The antibody in this series covers a hollow on a peptidylprolyl isomerase, lined with aromatic and aliphatic side chains and rimmed by loops and charged residues. Every structure and binding outcome described here is computed, not measured.

Target sequence: MGVQVETISPGDGRTFPKRGQTCVVHYTGMLEDGKKFDSSRDRNKPFKFMLGKQEVIRGWEEGVAQMSVGQRAKLTISPDYAYGATGHPGIIPPNATLVFDVELLKLE

Starting antibody Fv: VH: QVQLVQSGAEVKKPGASVKVSCKASGYDFTNPTDHWVRQAPGQGLEWMGYIVLESGETKYNEKFRGKATMTSDTSASTAYMELSSLRSDDTAVYYCARRFLLLPRSYYWGQGTTVTVSS VL: DIVMTQSPSTLSASVGDRVTITCKASQDIIKYVAWYQQKPGKAPKLLISDATILQSGVPSRFSGSGSGTEFTLTISSLQPDDFATYFCQQYYNGELTFGQGTKLEIK

Folding the sequences together gives this model.
């Protein structure tokens, strides 16, 4: 299963993240039932990570790599591409499918 | 790179309390969970509990319920653990171990805080 | 409660030896085991996560194996820097439960 990427708003269709580039995103993370567990939008501060360095869960590594700059997408991530059977104590339950609303703002 | 810096060593008398801090730097902050782990002299590592920094939600190992109180200051990316009614057998090194949301299943460890309880 | 039972408690070995440390979980924890190295006065250092995944900067002579209830840390050819105490640690249930440790000593 892994990660499913569904476009909400298209990007430029040509500028895709490459290994070693820093992705600058806004995101909202939800459990499968729609309960929000985290959002960079609530903090009014974009989140940054470098692609290909395993700085983020695998579903983000593979999902954001498929997005072009400016794209907003829904990433549906199976547990084995997220937090698996262990979850994230106090935040993500065991075996949770996650849904992220991610917008790729720019690459640096 | 993420670094966890803990407060300095403490020497306390029995009956006193101590508050240990653990502050993160070097990463943009996604909702972290902070665990506390102790190591008595010559002994292994013992999990004490965790706190979710943003919500303040805690879970304690029952052995430490009433002894340890965990709190947080999310804006400072700092977790705290207060030990009350100190006894000589509370002498140990106390570590924080923190997991950040979105980072893969890695825990970052503080350098440890030595608490010595003696008369 | 998940109990991690580590063996041996103490292991004497020489530089160049292959050594194996075993950790047994009281229930099936799939692959959610980490291995740590700890030297006196220092915080534990993560070597292996998810039973088999070598951490960045850890020498390739370290390897992990196992699944379910039994897990193994192997050092294929001991170096002087490897004499330390080693801990397994489960993270299946949101708690951090440790084995009692294995002190690896020079023979």
């Amino acid at each position: 299963m892994g990660v499913q990427v569904e476009t909400i708003s298209p990007g430029d269709g040509r500028t895709f993240p490459k290994r070693g580039q820093t992705c600058v995103v806004h995101y909202t993370g939800m459990l499968e039932d729609g309960k929000k567990f985290d959002s960079s939008r609530d903090r009014n501060k974009p989140f940054k990570f470098m692609l290909g360095k395993q700085e983020v869960i695998r579903g983000w590594e593979e999902g954001v790599a498929q997005m072009s700059v400016g794209q907003r997408a829904k990433l549906t991530i199976s547990p084995d591409y997220a937090y698996g059977a262990t979850g994230h104590p106090g935040i993500i339950p065991p075996n949770a499918t996650l849904v992220f609303d991610v917008e790729l703002l720019k690459l640096e | 790179q993420v670094q966890l810096v803990q407060s300095g060593a403490e020497v306390k008398k029995p009956g006193a309390s101590v508050k240990v801090s653990c502050k993160a730097s070097g990463y943009d902050f996604t909702n972290p969970t902070d665990h506390w782990v102790r190591q008595a002299p010559g002994q292994g590592l013992e999990w004490m509990g965790y706190i979710v920094l943003e919500s303040g939600e805690t879970k304690y190992n029952e052995k430490f319920r009433g002894k340890a109180t965990m709190t947080s200051d999310t804006s400072a990316s700092t977790a705290y653990m207060e030990l009350s009614s100190l006894r000589s057998d509370d002498t140990a090194v106390y570590y924080c171990a923190r997991r950040f949301l979105l980072l893969p299943r890695s825990y970052y460890w503080g350098q440890g805080t030595t608490v010595t309880v003696s008369s | 409660d998940i109990v991690m039972t580590q063996s041996p408690s103490t292991l004497s070995a020489s530089v160049g030896d292959r050594v194996t440390i075993t950790c047994k979980a009281s229930q099936d924890i799939i692959k959610y085991v980490a291995w740590y190295q700890q030297k006196p006065g220092k915080a534990p250092k993560l070597l292996i996560s998810d039973a088999t995944i070598l951490q960045s900067g850890v020498p390739s002579r370290f390897s992990g194996s196992g699944s379910g209830t039994e897990f193994t840390l192997t050092i294929s050819s001991l170096q002087p820097d490897d004499f330390a105490t080693y801990f397994c640690q489960q993270y299946y249930n949101g708690e951090l439960t440790f084995g009692q440790g294995t002190k690896l000593e020079i023979k």

Numbering runs sequentially along each chain, without an antibody numbering scheme. At the start, CDR-H3 reaches into the hollow with heavy-chain L101 and L102, while other loops meet the rim. Each candidate is made from, and compared with, the best design so far, called the template.

## Candidate 1: heavy-chain L101E

When heavy-chain L101E is introduced, the predicted complex is weaker. The leucine nestles among target F37, D38, Y83, H88 and I91. The glutamate variant cannot be placed reliably, so its contacts are unknown, but burying a negative charge beside target D38 is plausibly costly. The starting design remains the template.

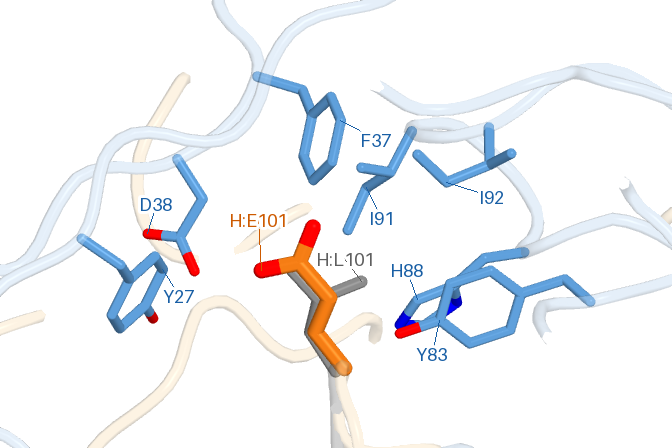
Heavy-chain L101E, with the old side chain in gray, the new one in orange, and target residues including F37, D38 and Y83 in blue. Throughout, dashed lines are the polar contacts of just the one model drawn; the text follows the consensus of the predictions, so the two can differ.

## Candidate 2: light-chain I53F

Light-chain I53F brings a large predicted gain in complex formation. The isoleucine in CDR-L2 has no lasting contact, whereas the longer phenylalanine rests against target Q54. CDR-H3 also adjusts: heavy-chain L102 loses backbone hydrogen bonds to target I57 and Y83, heavy-chain L101 gains one to Y83, and heavy-chain P104 settles against both target residues. The new ring contact and this rearrangement may each contribute. This candidate becomes the template.

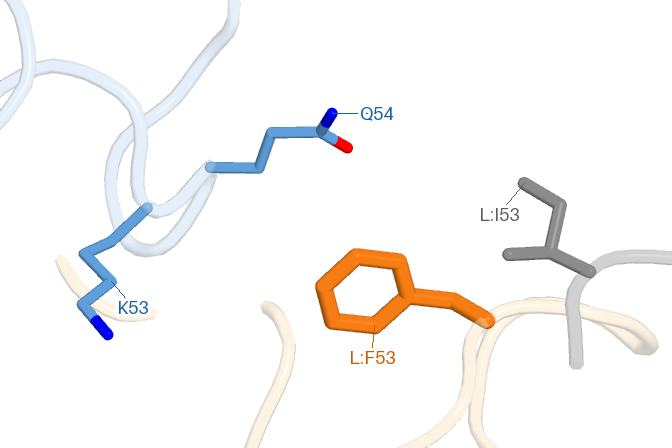
Light-chain I53F beside target K53 and Q54.

## Candidate 3: heavy-chain Y50T and L102F

Following heavy-chain Y50T and L102F, the target is predicted to be bound far less well than by the template. Threonine gives up the tyrosine's contact with target P89. Phenylalanine keeps the leucine's partners, target Y27, F47, W60 and F100, and adds V56, but neighboring heavy-chain L101 loses target I91 and I92. The larger ring may crowd the hollow, though the two effects cannot be separated. Neither mutation is kept.

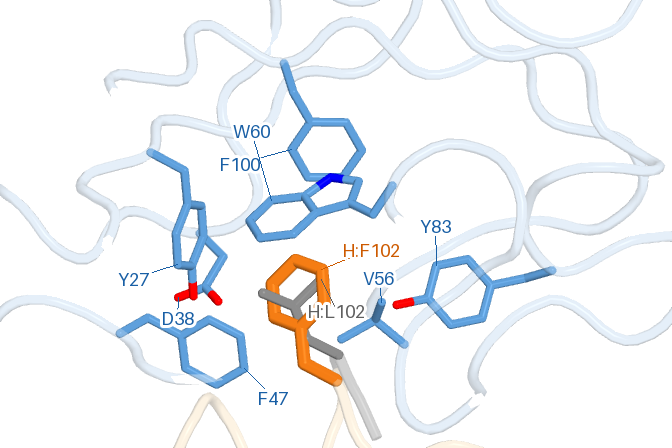
Heavy-chain L102F among target Y27, F47, V56, W60 and F100.

## Candidate 4: heavy-chain T30V and L102I

Given heavy-chain T30V and L102I, the variant is expected to fall far short of the template in binding. In CDR-H1, threonine lies against target F47, while valine only grazes D38 and R43. Isoleucine at 102 retains three aromatic partners but misses target F100, perhaps because it branches closer to the backbone. Either mutation could be responsible, and both are dropped.

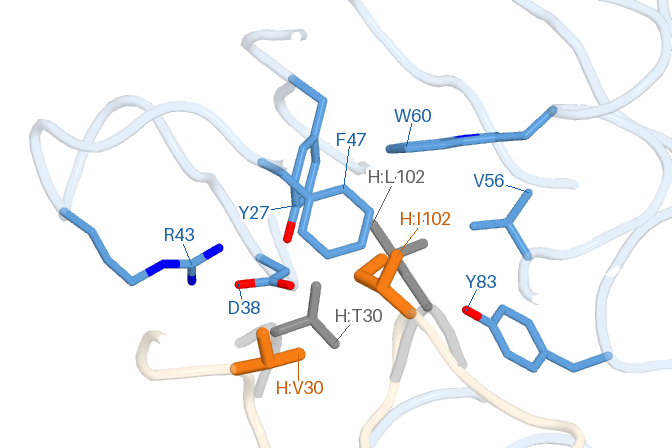
Heavy-chain L102I and T30V with target Y27, D38, R43, F47 and W60.

## Candidate 5: heavy-chain Y50R and light-chain F53D

For the variant with heavy-chain Y50R and light-chain F53D, predicted affinity holds roughly steady. Arginine merely brushes target P89 and G90, where tyrosine sat against P89, and aspartate loses the contact with target Q54. The contacts do not explain why this costs so little, and one mutation may offset the other. The template stays.

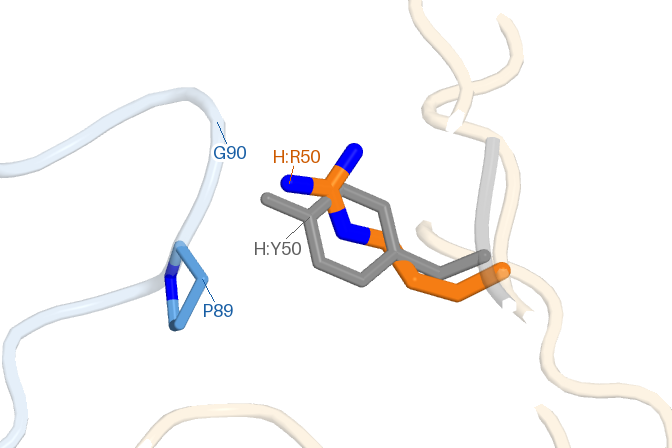
Heavy-chain Y50R near target P89 and G90.

## Candidate 6: heavy-chain D28T and L102T

With heavy-chain D28T and L102T in place, the modelled complex is weaker. Position 28 goes from glancing contacts to a hydrogen bond with target K45, but position 102 keeps only target F47 of its four aromatic partners. A small, polar threonine probably fills this oily space poorly, although it is not tested alone. Both mutations are set aside.

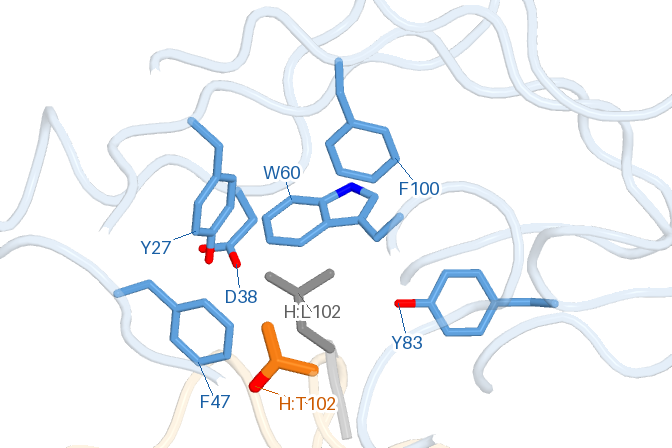
Heavy-chain L102T with target Y27, F47, W60 and F100.

## Candidate 7: heavy-chain T30R and Y50L

The computed consequence of heavy-chain T30R and Y50L is a large loss in binding. Both positions keep their partners, target F47 and P89 respectively. Elsewhere, heavy-chain V52 loses target G90, while contacts form with target G87 and A85. These modest shifts leave the drop unexplained, and the template is unchanged.

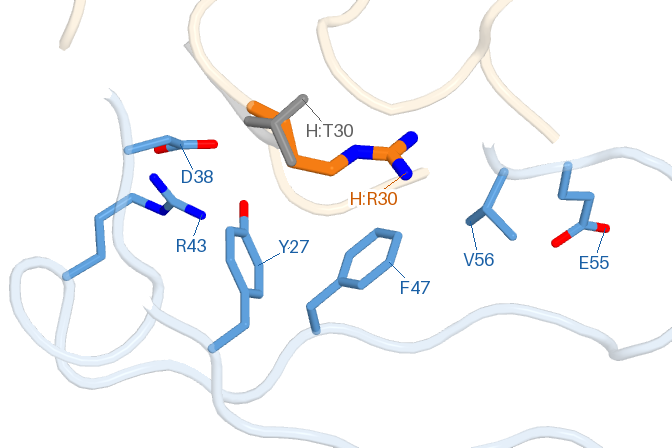
Heavy-chain T30R near target D38, R43 and F47.

## Candidate 8: heavy-chain D28E

After heavy-chain D28E, the target is predicted to be bound about as well as before. Aspartate skims target K45 and F47, and the longer glutamate lies against F47 and K48, while heavy-chain P104 loses target V56. Extra reach with the same charge seems to buy little at this rim. The mutation is not carried forward.

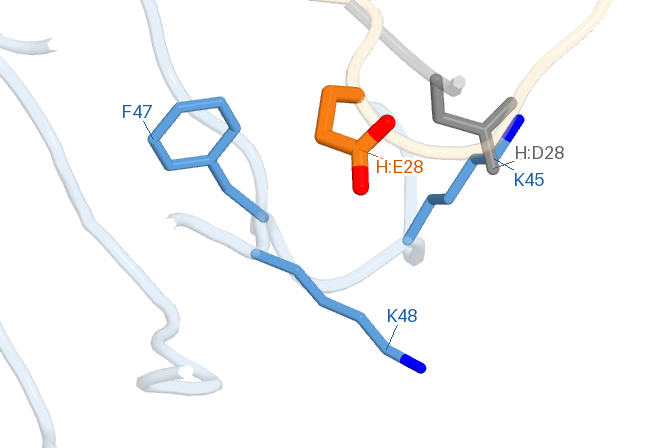
Heavy-chain D28E beside target K45, F47 and K48.

## Candidate 9: heavy-chain T30Y and R105M

With heavy-chain T30Y and R105M, the variant is expected to bind far more weakly than the template. Beforehand, the threonine contacts target F47 and the arginine just reaches target Q54. The variant has no dependable modelled arrangement, so contacts cannot explain the loss. Neither mutation stays.

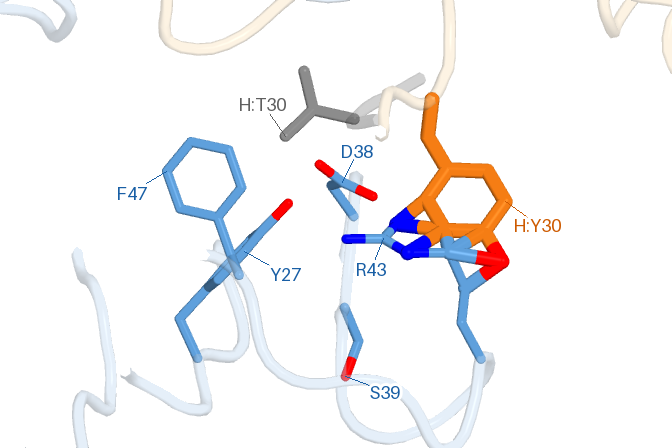
Heavy-chain T30Y with target D38, R43 and F47.

## Candidate 10: heavy-chain F29Y and L101M

For heavy-chain F29Y with L101M, computed affinity declines sharply. Position 29 keeps its backbone hydrogen bond to target R43. Methionine touches the same residues as leucine, but the backbone hydrogen bond to target Y83 passes to heavy-chain L102, amid other shifts. Flexible methionine may hold the loop less firmly, though the added hydroxyl at 29 could also matter. The template stands.

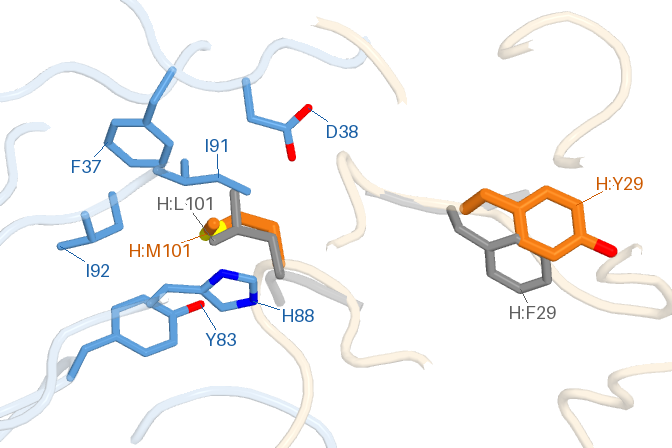
Heavy-chain L101M and F29Y with target F37, Y83, H88 and I91.

## Candidate 11: heavy-chain P32A and F100Y

When heavy-chain P32A and F100Y are introduced, the predicted complex is tighter. Before and after, position 32 makes no lasting contact and position 100 only grazes target H88. Heavy-chain R99 gains a backbone hydrogen bond to that histidine, while contacts with target F100 and I57 lapse. The benefit may be indirect, through loop shape, and cannot be assigned to either mutation. Both enter the template.

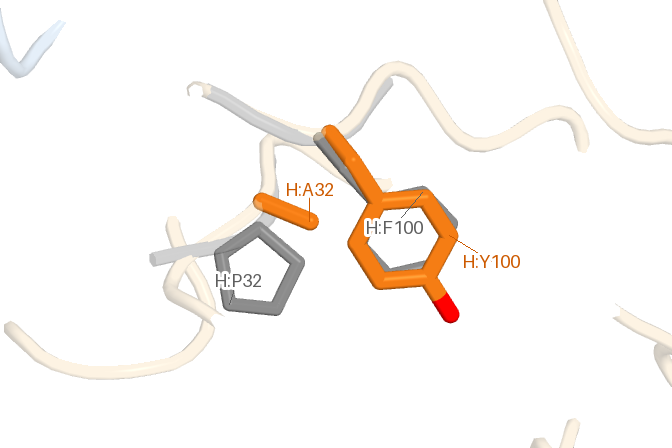
Heavy-chain F100Y and P32A, with no target residue near enough to be drawn.

## Candidate 12: light-chain Y92L and G94W

Light-chain Y92L and G94W yield a predicted gain in complex formation. Both CDR-L3 positions start with only faint contacts. Leucine now sits against target A85 and hydrogen-bonds through its backbone to T86, and tryptophan covers target P89. Light-chain Y91 also gains a backbone bond to T86. A flat aromatic face suits a proline ring, so better coverage and new hydrogen bonds may both help. The pair joins the template.

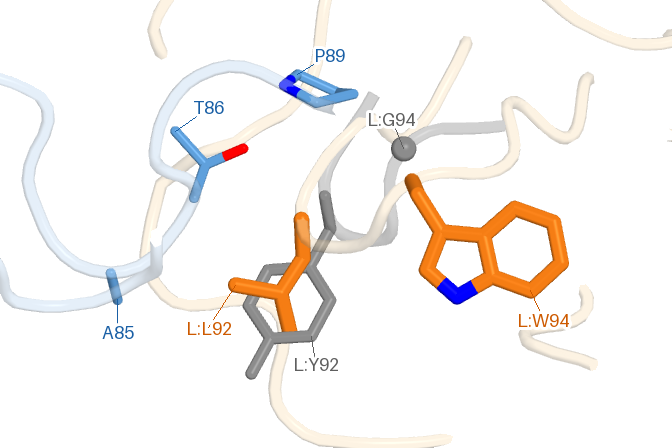
Light-chain Y92L and G94W with target A85, T86 and P89.

## Candidate 13: heavy-chain E57K and L102Y

Following heavy-chain E57K and L102Y, modelled binding is worse than the template's. Position 57 in CDR-H2 skims target G90 with either charge. Tyrosine keeps the leucine's partners, adds target F100 and D38, and hydrogen-bonds to D38. Its bulk or a buried hydroxyl may cost more than these contacts return, though the charge reversal could contribute. Both are discarded.

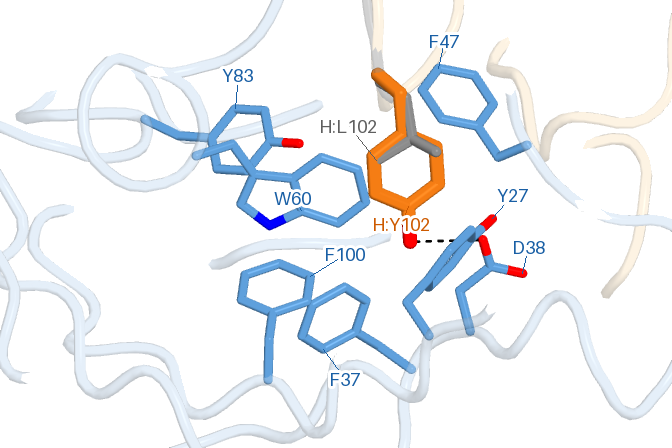
Heavy-chain L102Y among target Y27, D38, F47, W60 and F100.

## Candidate 14: heavy-chain L101N

Given heavy-chain L101N, the variant is expected to trail the template by a wide margin. Asparagine hydrogen-bonds to target D38 and H88, but loses the leucine's packing against Y83, H88 and I92 and its backbone bond to Y83. Polar bonds apparently cannot replace a nonpolar fit here. Leucine stays.

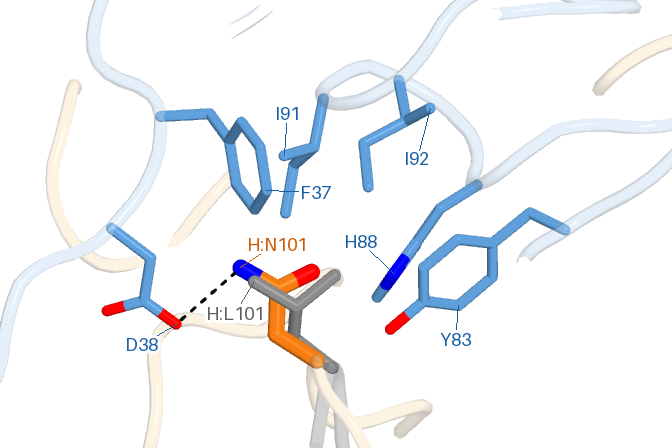
Heavy-chain L101N among target F37, D38, Y83, H88 and I92.

## Candidate 15: light-chain F53V

For the light-chain F53V variant, predicted affinity declines. Valine does not maintain the contact with target Q54, and light-chain Y32, Y91 and L92 lose hydrogen bonds to target A85 and T86. Since candidate 5 also loses Q54 without a clear penalty, the wider loosening may be what matters. Phenylalanine is retained.

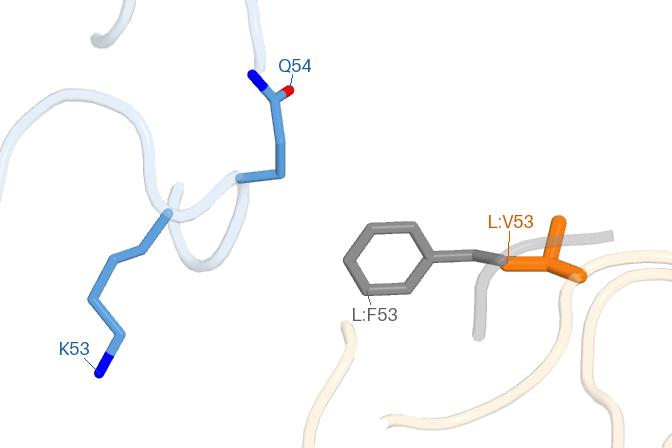
Light-chain F53V beside target K53 and Q54.

## The resulting design

Candidate 12 is the best overall, with a confidently modelled interface and far better predicted binding than the start. It carries heavy-chain P32A and F100Y and light-chain I53F, Y92L and G94W.

Final sequences: VH: QVQLVQSGAEVKKPGASVKVSCKASGYDFTNATDHWVRQAPGQGLEWMGYIVLESGETKYNEKFRGKATMTSDTSASTAYMELSSLRSDDTAVYYCARRYLLLPRSYYWGQGTTVTVSS VL: DIVMTQSPSTLSASVGDRVTITCKASQDIIKYVAWYQQKPGKAPKLLISDATFLQSGVPSRFSGSGSGTEFTLTISSLQPDDFATYFCQQYLNWELTFGQGTKLEIK

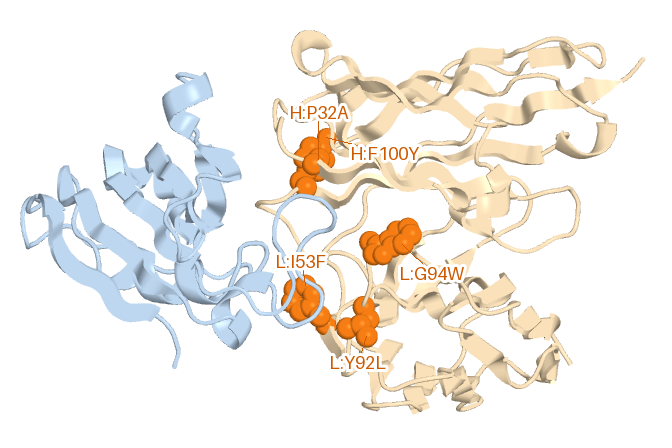
The whole final complex, with the target in pale blue, the antibody in pale orange and side chains that differ from the start as orange spheres.

## What this target wants

The predictions favor leucines at heavy-chain 101 and 102. The first fits against target F37, D38, Y83, H88, I91 and I92, and the second against Y27, F47 and W60. Around them, they favor light-chain F53 against target Q54, and the light-chain L92 and W94 pair along target A85, T86 and P89. Heavy-chain T33, Y50 and R99 hold that same target loop, while heavy-chain A32 and Y100 are favored together despite little direct contact.

The clearest thing to avoid is an acidic or polar side chain at heavy-chain 101. Every replacement at heavy-chain 102 or 30 also fares worse, though always alongside a second mutation. In this hollow, the predictions appear to favor a well-fitted nonpolar side chain over extra bulk or extra hydrogen bonds.